The site on this CooT family nickel-binding protein from Chloroflexota posed a mixed chemical problem. Its strands presented a tryptophan, a histidine and several threonines alongside an oppositely charged arginine and glutamate, while a neighbouring loop exposed leucine, phenylalanine and proline. A binder therefore had to cover nonpolar surface and accommodate polar groups within the same small area. All structures and outcomes given here were computed rather than measured, and real binding may differ.

Target sequence: MCQAKILLQRDGGREVWMEDVTHLRVEGDVIWLTRLFESPTTVQARILEADFLEHTVLLIPINNEDEVHG

Starting binder, a nanobody (VHH) of 121 residues: QVQLVESGGGLVQAGGSLRLSCAASGYTSSIYSVGWFRQAPGKEREGVAAMFIGSGSPLYADSVKGRFTISRDKGKNTVYLQMDSLKPEDTATYYCAAWLRDYRGKPYRQWGQGTQVTVSS

Computed backbone of the complex, before any changes:
Amino acid sequence: MCQAKILLQRDGGREVWMEDVTHLRVEGDVIWLTRLFESPTTVQARILEADFLEHTVLLIPINNEDEVHG
Amino acid sequence: QVQLVESGGGLVQAGGSLRLSCAASGYTSSIYSVGWFRQAPGKEREGVAAMFIGSGSPLYADSVKGRFTISRDKGKNTVYLQMDSLKPEDTATYYCAAWLRDYRGKPYRQWGQGTQVTVSS
């Protein structure tokens, strides 16, 4: 069972934001993230790094001021 | 707008099989994923199986792995749930659900009406 951790790049470094992510889809500047049978979460971000050995995806928020849609 | 219609439920003996269908109509290009949920009386609705439309990748709850299979008709907007080796504990109302994109790209969920599956011992 392959599940990913989603990290957010912040001013103070990287933090684990979501775990057990089973699906990630990029649609322009919006990333859709889905955990098993849960409502998708959306975030305005870009992918900086995906590490397939560690099962991690590092995102940098584009518009981190107001809201994450999800 | 998307409409979801389930079919294929019924009464079956333990060890038997049923195939559920979820036909989607309307603005189906907005569908991100389709899934099956079930709810038994007095219990919370739980996820059973899901499929992401882009990749076609399936997901299953542990309780149904190896017994249930989600699949999609390549030419149509229909998702199936093949249920084999049915057990009395599979008795529930089964709902098709889809996650869709609204005009802003925000997810929203659409439910079907549900179809009853009853497994007798």
């Amino acid at each position: 069972m392959c599940q990913a951790k989603i990290l957010l790049q912040r001013d103070g470094g990287r933090e684990v934001w979501m775990e057990d992510v089973t699906h990630l889809r990029v649609e322009g500047d919006v990333i859709w993230l889905t955990r098993l049978f849960e409502s998708p979460t959306t975030v305005q971000a870009r992918i900086l790094e995906a590490d397939f050995l560690e099962h991690t995806v590092l995102l940098i928020p584009i518009n981190n001021e107001d809201e994450v849609h999800g | 707008q998307v409409q979801l219609v389930e079919s294929g439920g019924g009464l079956v003996q333990a060890g038997g099989s049923l195939r559920l269908s979820c036909a989607a109509s309307g603005y189906t290009s907005s569908i991100y994923s389709v899934g099956w949920f079930r709810q038994a009386p007095g219990k919370e609705r739980e996820g059973v199986a899901a499929m992401f439309i882009g990749s076609g990748s399936p997901l299953y709850a542990d309780s149904v792995k190896g017994r249930f299979t989600i699949s999609r008709d390549k030419g149509k907007n229909t998702v199936y749930l093949q249920m084999d080796s049915l057990k009395p504990e599979d008795t529930a109302t089964y709902y098709c659900a889809a996650w869709l994109r609204d005009y802003r790209g925000k997810p929203y969920r659409q439910w079907g009406q549900g179809t009853q599956v009853t497994v007798s011992s």

Residues were numbered sequentially along each chain, without an antibody numbering scheme. In the starting model, Tyr32 of the binder's CDR1 lay against the target's His23, Arg25, Trp32 and Pro40 and hydrogen-bonded to His23 and Thr34. From CDR2, Phe52 covered the target's His23 and Thr34, and Leu59 its Thr22 and Leu36. The binder's Phe37, Ala50 and Ala61 gathered around the target's own Phe37, while CDR3 contributed Trp99, Arg101 and Pro107. Each step was compared with the parent sequence, meaning the best design up to that point.

Step 1 put aspartate in place of Gly54 in the binder's CDR2, and the variant came out behind in the prediction. The glycine had only grazed the target's Arg25. A carboxylate could in principle pair with that arginine, but the variant gave no reliable docked structure, so the cause of the decline could not be seen. The starting sequence remained the parent.

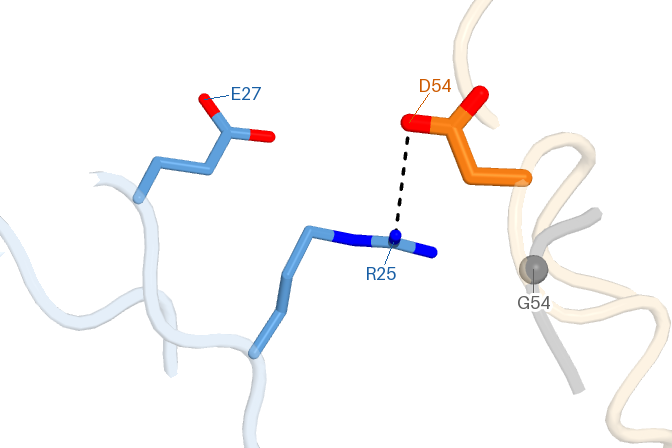
Aspartate in place of binder Gly54 near target Arg25 and Glu27, with the old side chain in gray, the new one in orange and target residues in blue. The close-ups each come from a single predicted structure, whose polar contacts are dashed; a bond that most other predictions lack is treated as absent in the text.

Step 2 combined isoleucine in place of Ala50 with aspartate in place of Gly54, both in CDR2, and computed binding went up. Ile50 rested on the target's Phe37, as alanine had, but offered a larger nonpolar surface. Asp54 now lay against the target's Arg25 and formed a salt bridge with it, despite the like charge of Glu27 nearby. The binder's Tyr32 lost its packing against His23 and its hydrogen bond to Thr34. Since aspartate alone had fallen behind, isoleucine made the difference on that background, perhaps by seating the binder so that the salt bridge could form. Isoleucine alone was not tested, and both mutations were carried forward.

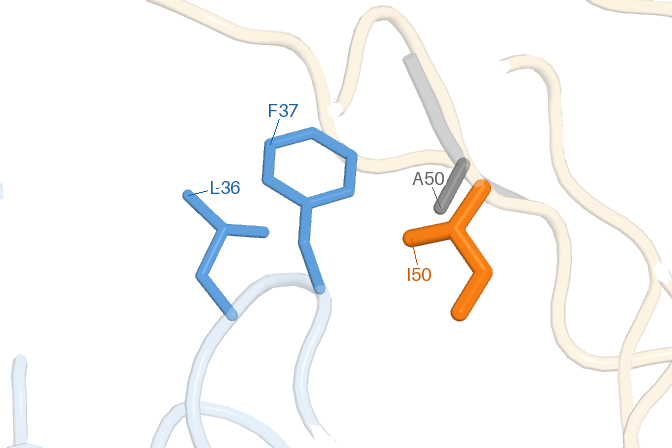
Isoleucine in place of binder Ala50, shown with target Leu36 and Phe37.

In step 3, phenylalanine in place of Arg101 in CDR3 gave what was expected to be a much weaker binder. The arginine had leaned on the target's Trp32 and formed a salt bridge with Glu27, although it also sat close to the positive Arg25. No dependable pose emerged for the variant. A rigid, uncharged ring probably suited this charged edge poorly, and arginine was retained.

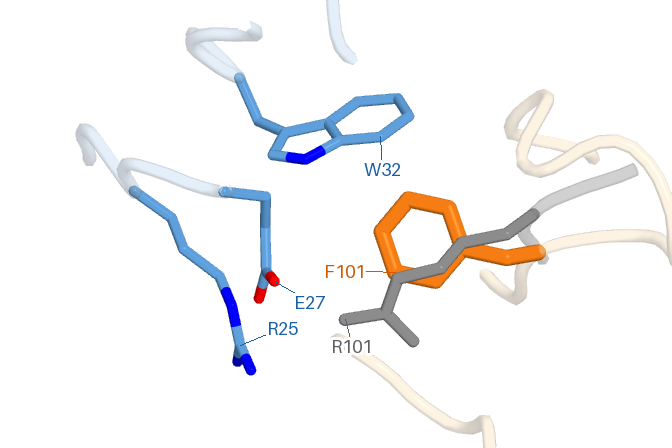
Phenylalanine in place of binder Arg101, shown with target Arg25, Glu27 and Trp32.

With phenylalanine in place of Tyr32 in CDR1, the variant of step 4 came out ahead in the prediction. Removing the hydroxyl ended the hydrogen bond to the target's His23, while the ring kept its contacts with Arg25, Trp32 and Pro40. The ring thus appeared to be the useful part, and the hydrogen bond may not have repaid the cost of taking the hydroxyl out of water. Phe32 entered the parent sequence.

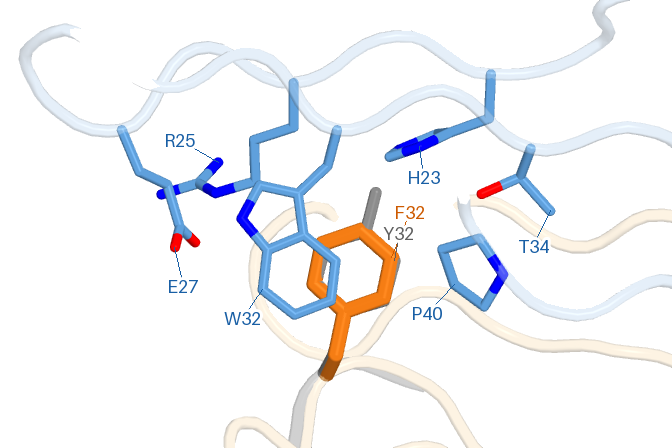
Phenylalanine in place of binder Tyr32, shown with target His23, Arg25, Trp32, Thr34 and Pro40.

Step 5 introduced glutamate in place of Leu59 in CDR2, and computed binding rose. In the parent, leucine had touched only the target's Leu36. Glutamate preserved that contact and added a hydrogen bond to the target's Thr22. A short hydrocarbon stem ending in a polar group plausibly matched this boundary between a leucine and a hydroxyl. Glu59 was carried forward.

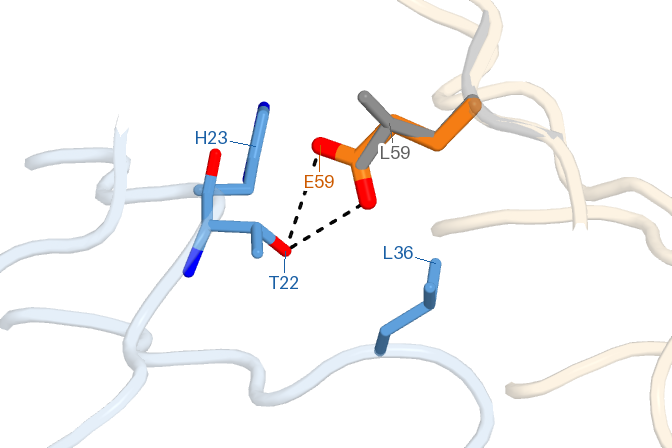
Glutamate in place of binder Leu59, shown with target Thr22, His23 and Leu36.

Tyrosine in place of Arg109 in CDR3, tested in step 6, fell far behind in the prediction. Both residues made only glancing contact with the target's Ser39, so the local contacts did not explain the drop. Elsewhere, the hydrogen bonds from binder Glu59 to target Thr22 and from binder Trp99 to target Ser39 disappeared, suggesting an indirect effect on the loop or the docking angle. The mutation was discarded.

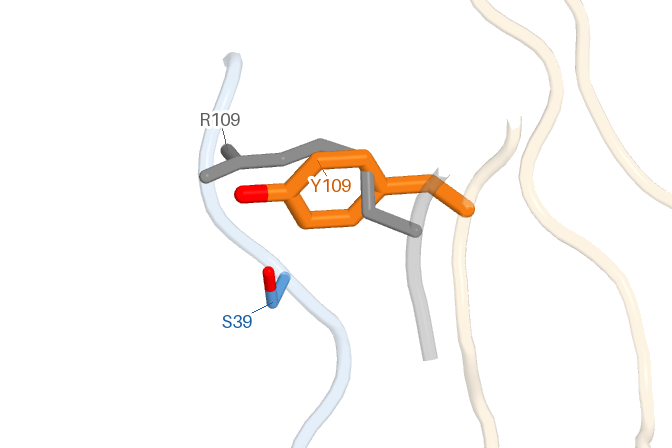
Tyrosine in place of binder Arg109, shown with target Ser39.

Step 7 paired leucine in place of Glu59 with valine in place of Trp99 in CDR3, and computed binding went down. Leucine still met the target's Leu36 but could not hydrogen-bond to Thr22. Tryptophan had stretched along the target's Glu38, Ser39 and Pro40, with a hydrogen bond to Ser39, whereas valine reached only Pro40. Undoing step 5 could itself have accounted for a decline, so the effect of valine remained uncertain. Neither mutation was kept.

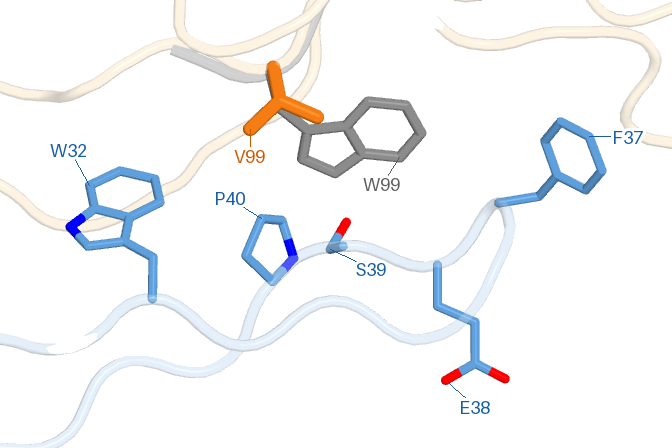
Valine in place of binder Trp99, shown with target Phe37, Glu38, Ser39 and Pro40.

For step 8, asparagine in place of Phe52 in CDR2, the prediction was a far weaker binder. The phenyl ring had covered the target's His23 and Thr34, and without it the binder could not be placed with confidence. A small polar amide presumably could not replace that broad, flat surface. The parent was unchanged.

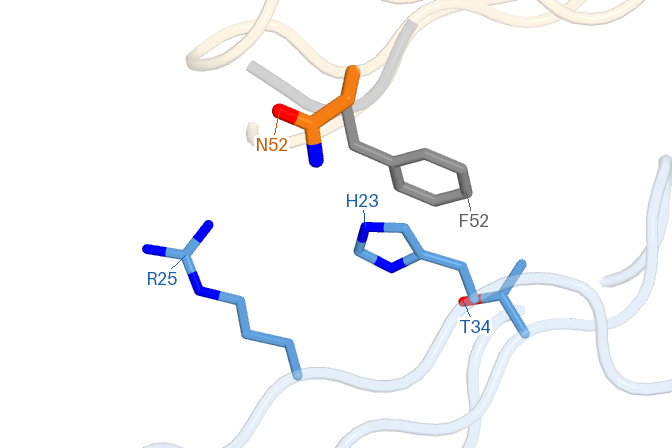
Asparagine in place of binder Phe52, shown with target His23, Arg25 and Thr34.

Step 9 tested threonine in place of Phe52 together with glutamine in place of Asp54, and computed binding fell sharply. The pair removed both the ring over the target's His23 and Thr34 and the negative charge that had engaged Arg25. The docking was unreliable, and the loss could not be divided between the mutations. Both were dropped.

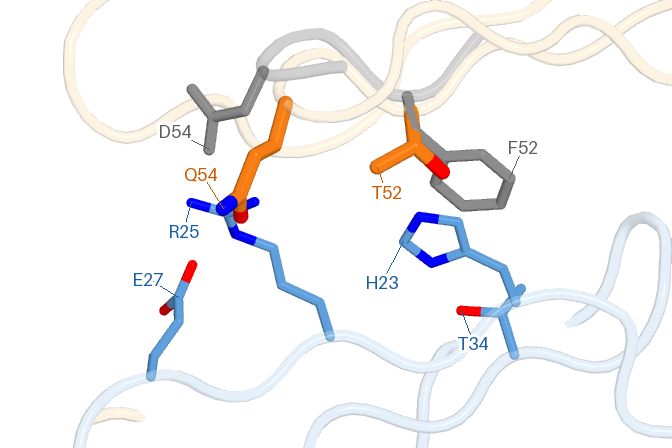
Threonine in place of binder Phe52 and glutamine in place of Asp54, laid onto the earlier design's pose with target His23, Arg25, Glu27 and Thr34.

Isoleucine in place of Phe52, in step 10, came out behind in the prediction. It still touched the target's His23 but no longer reached Thr34, and the binder's Glu59 lost its hydrogen bond to Thr22. Nonpolar character alone seemed insufficient, possibly because a branched chain could not span the surface as a ring did. Phenylalanine stayed.

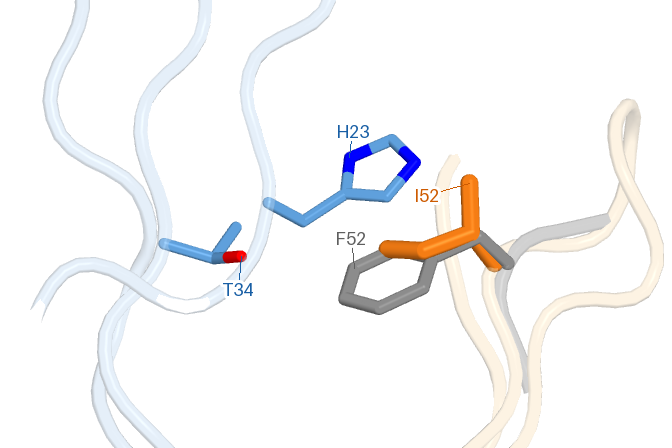
Isoleucine in place of binder Phe52, shown with target His23 and Thr34.

Step 11 placed threonine at CDR3 position 105 in place of glycine, and the result was expected to be a much weaker binder. Gly105 had lightly brushed the target's Trp32 and Thr42, while threonine lay against Val30 instead. The new contact did not explain the loss. Glycine can adopt backbone angles that are difficult for a beta-branched residue, so the loop may have been distorted. The parent kept its glycine.

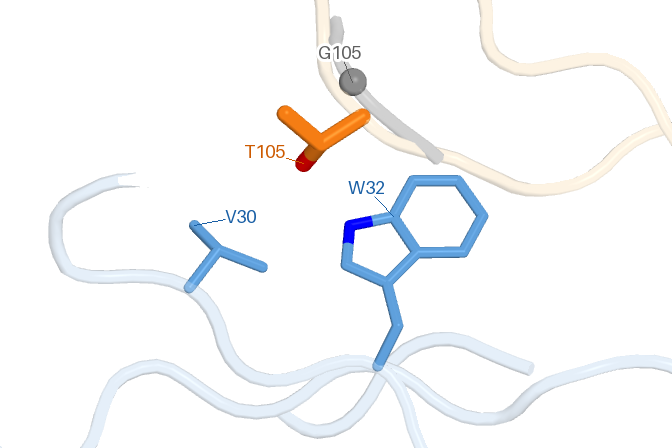
Threonine in place of binder Gly105, shown with target Val30 and Trp32.

In step 12, methionine in place of Trp99 and leucine in place of Arg109 together brought computed binding steeply down. The parent's tryptophan had lain along the target's Glu38, Ser39 and Pro40, with the arginine just within reach of Ser39. The variant had no trustworthy pose. Loss of Arg109 had also accompanied the large drop in step 6, but neither mutation was isolated here, and neither was retained.

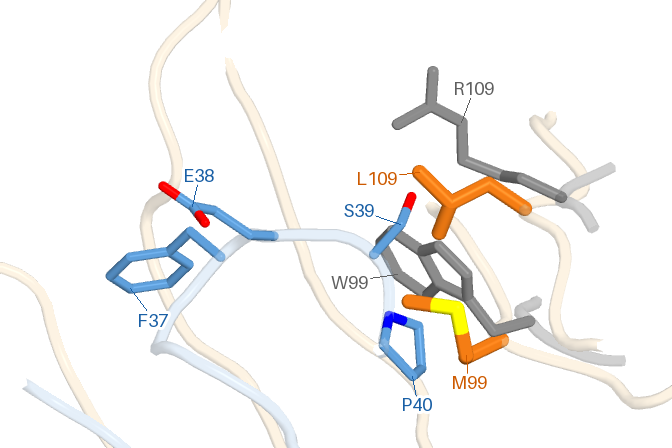
Methionine in place of binder Trp99 and leucine in place of Arg109, shown with target Phe37, Glu38, Ser39 and Pro40.

The variant of step 13, with serine in place of Arg101, was expected to be a weaker binder. Serine remained against the target's Trp32, and the binder's Phe32 gained contact with His23, but the salt bridge to Glu27 was gone. What arginine contributed apparently outweighed any repulsion from the target's Arg25, and it was kept.

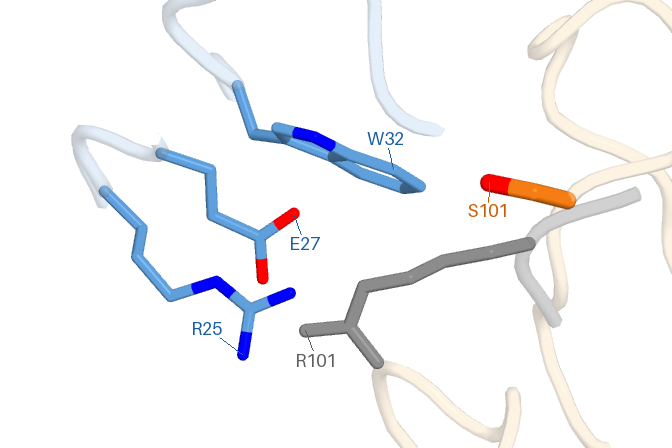
Serine in place of binder Arg101, shown with target Arg25, Glu27 and Trp32.

Step 14 used lysine in place of Arg101, and the variant came out behind in the prediction. Lysine kept both the salt bridge to the target's Glu27 and the contact with Trp32, and it avoided the close approach to Arg25, so the contacts offered no evident reason. Arginine's flat guanidinium group may have fitted a carboxylate beside an indole ring better than an amine did. The parent again stood.

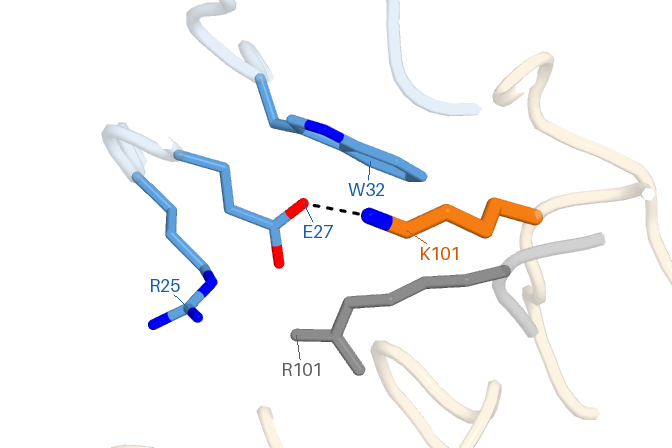
Lysine in place of binder Arg101, shown with target Arg25, Glu27 and Trp32.

With leucine in place of Phe52 in step 15, computed binding went down by a large margin. Like isoleucine, leucine met the target's His23 and missed Thr34. The binder's Phe32 and Asp54 also stopped packing against the target's Arg25, and Asp54 moved away from Glu27. This wider disturbance might explain why leucine fared worse than isoleucine, and it suggested that the ring helped position its neighbours. Leucine was not adopted.

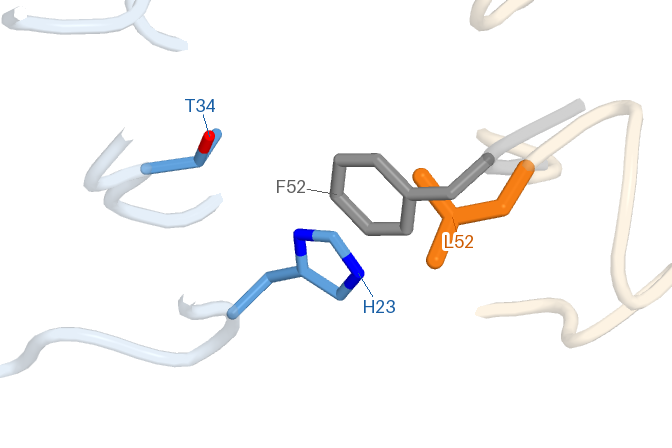
Leucine in place of binder Phe52, shown with target His23 and Thr34.

Lysine in place of Arg109, in step 16, left computed binding essentially unchanged. Arginine had scarcely reached the target's Ser39, and lysine made no lasting contact with the target at all. Set against the tyrosine and leucine variants, this suggested that a flexible, positively charged side chain mattered here more than direct contact. With no gain, the parent was kept.

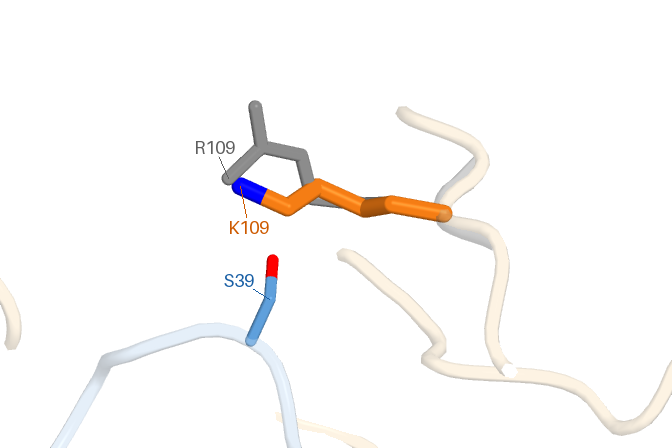
Lysine in place of binder Arg109, shown with target Ser39.

Step 17 joined tyrosine in place of Phe32 with glutamate in place of Arg101, and the pair came out behind in the prediction. Tyrosine kept the ring contacts, added packing against the target's His23 and hydrogen-bonded to His23 and Thr34. Glutamate still touched the target's Trp32 but faced Glu27 with a like charge instead of a salt bridge, while the binder's Asp54 drew away from Glu27. Earlier steps had favored phenylalanine and arginine at these positions, so either mutation could have contributed. Neither was carried forward.

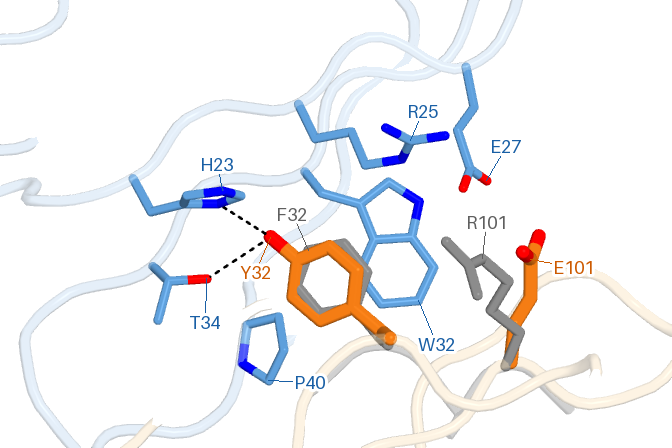
Tyrosine in place of binder Phe32 and glutamate in place of Arg101, shown with target His23, Arg25, Glu27, Trp32, Thr34 and Pro40.

In step 18, aspartate in place of Trp99 came out about level with the parent in the prediction. Aspartate touched only the target's Pro40, giving up the contacts with Glu38 and Ser39, including the hydrogen bond. However, the binder's Arg109 gained hydrogen bonds to the backbone of the target's Phe37 and Glu38, which may have compensated. A large ring was therefore not essential here, although Trp99 remained in the parent.

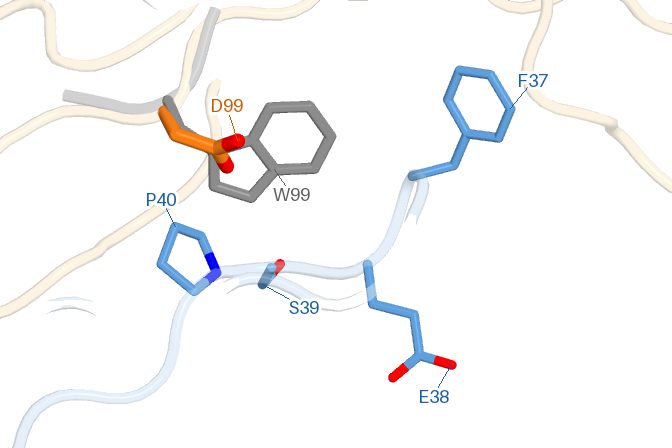
Aspartate in place of binder Trp99, shown with target Phe37, Glu38, Ser39 and Pro40.

The best design overall was the one reached in step 5, carrying Phe32, Ile50, Asp54 and Glu59. It came out far ahead of the starting nanobody in the prediction, and its modelled interface was of moderate confidence.

Final sequence: QVQLVESGGGLVQAGGSLRLSCAASGYTSSIFSVGWFRQAPGKEREGVAIMFIDSGSPEYADSVKGRFTISRDKGKNTVYLQMDSLKPEDTATYYCAAWLRDYRGKPYRQWGQGTQVTVSS

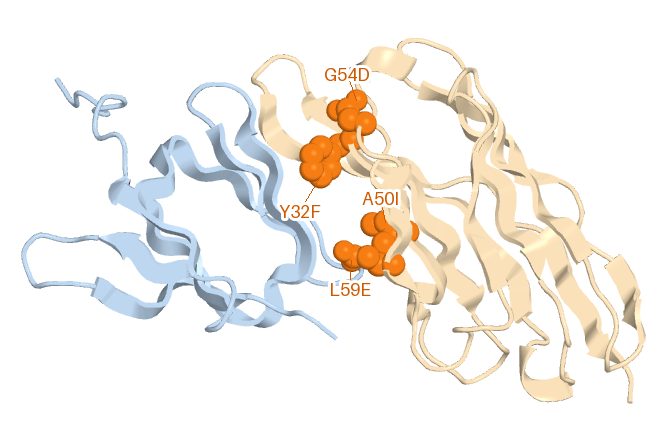
The whole final complex, with the target in pale blue, the binder in pale orange and side chains that differ from the start as orange spheres.

Taken together, the predictions favored a binder with nonpolar cores of contact and matched polar groups beside them. Phenylalanine was preferred to tyrosine at binder position 32, against the target's Arg25, Trp32 and Pro40, and to every alternative tried at position 52, over His23 and Thr34. The target's Phe37 was met by the binder's Phe37, Ile50 and Ala61, of which only position 50 was varied. Aspartate at 54 paired with the target's Arg25 but was favored only together with Ile50. Arginine at 101 suited the target's Glu27 and Trp32, and glutamate at 59 suited Thr22 and Leu36.

In CDR3, the predictions accepted tryptophan or aspartate at 99 and arginine or lysine at 109. They argued against replacing Phe52 with aliphatic or small polar residues, exchanging Arg101 even for lysine, putting threonine in place of Gly105, or placing an uncharged, hydrophobic side chain at 109. The last two positions hardly touched the target, so sparse contact did not mean that a residue could be changed freely.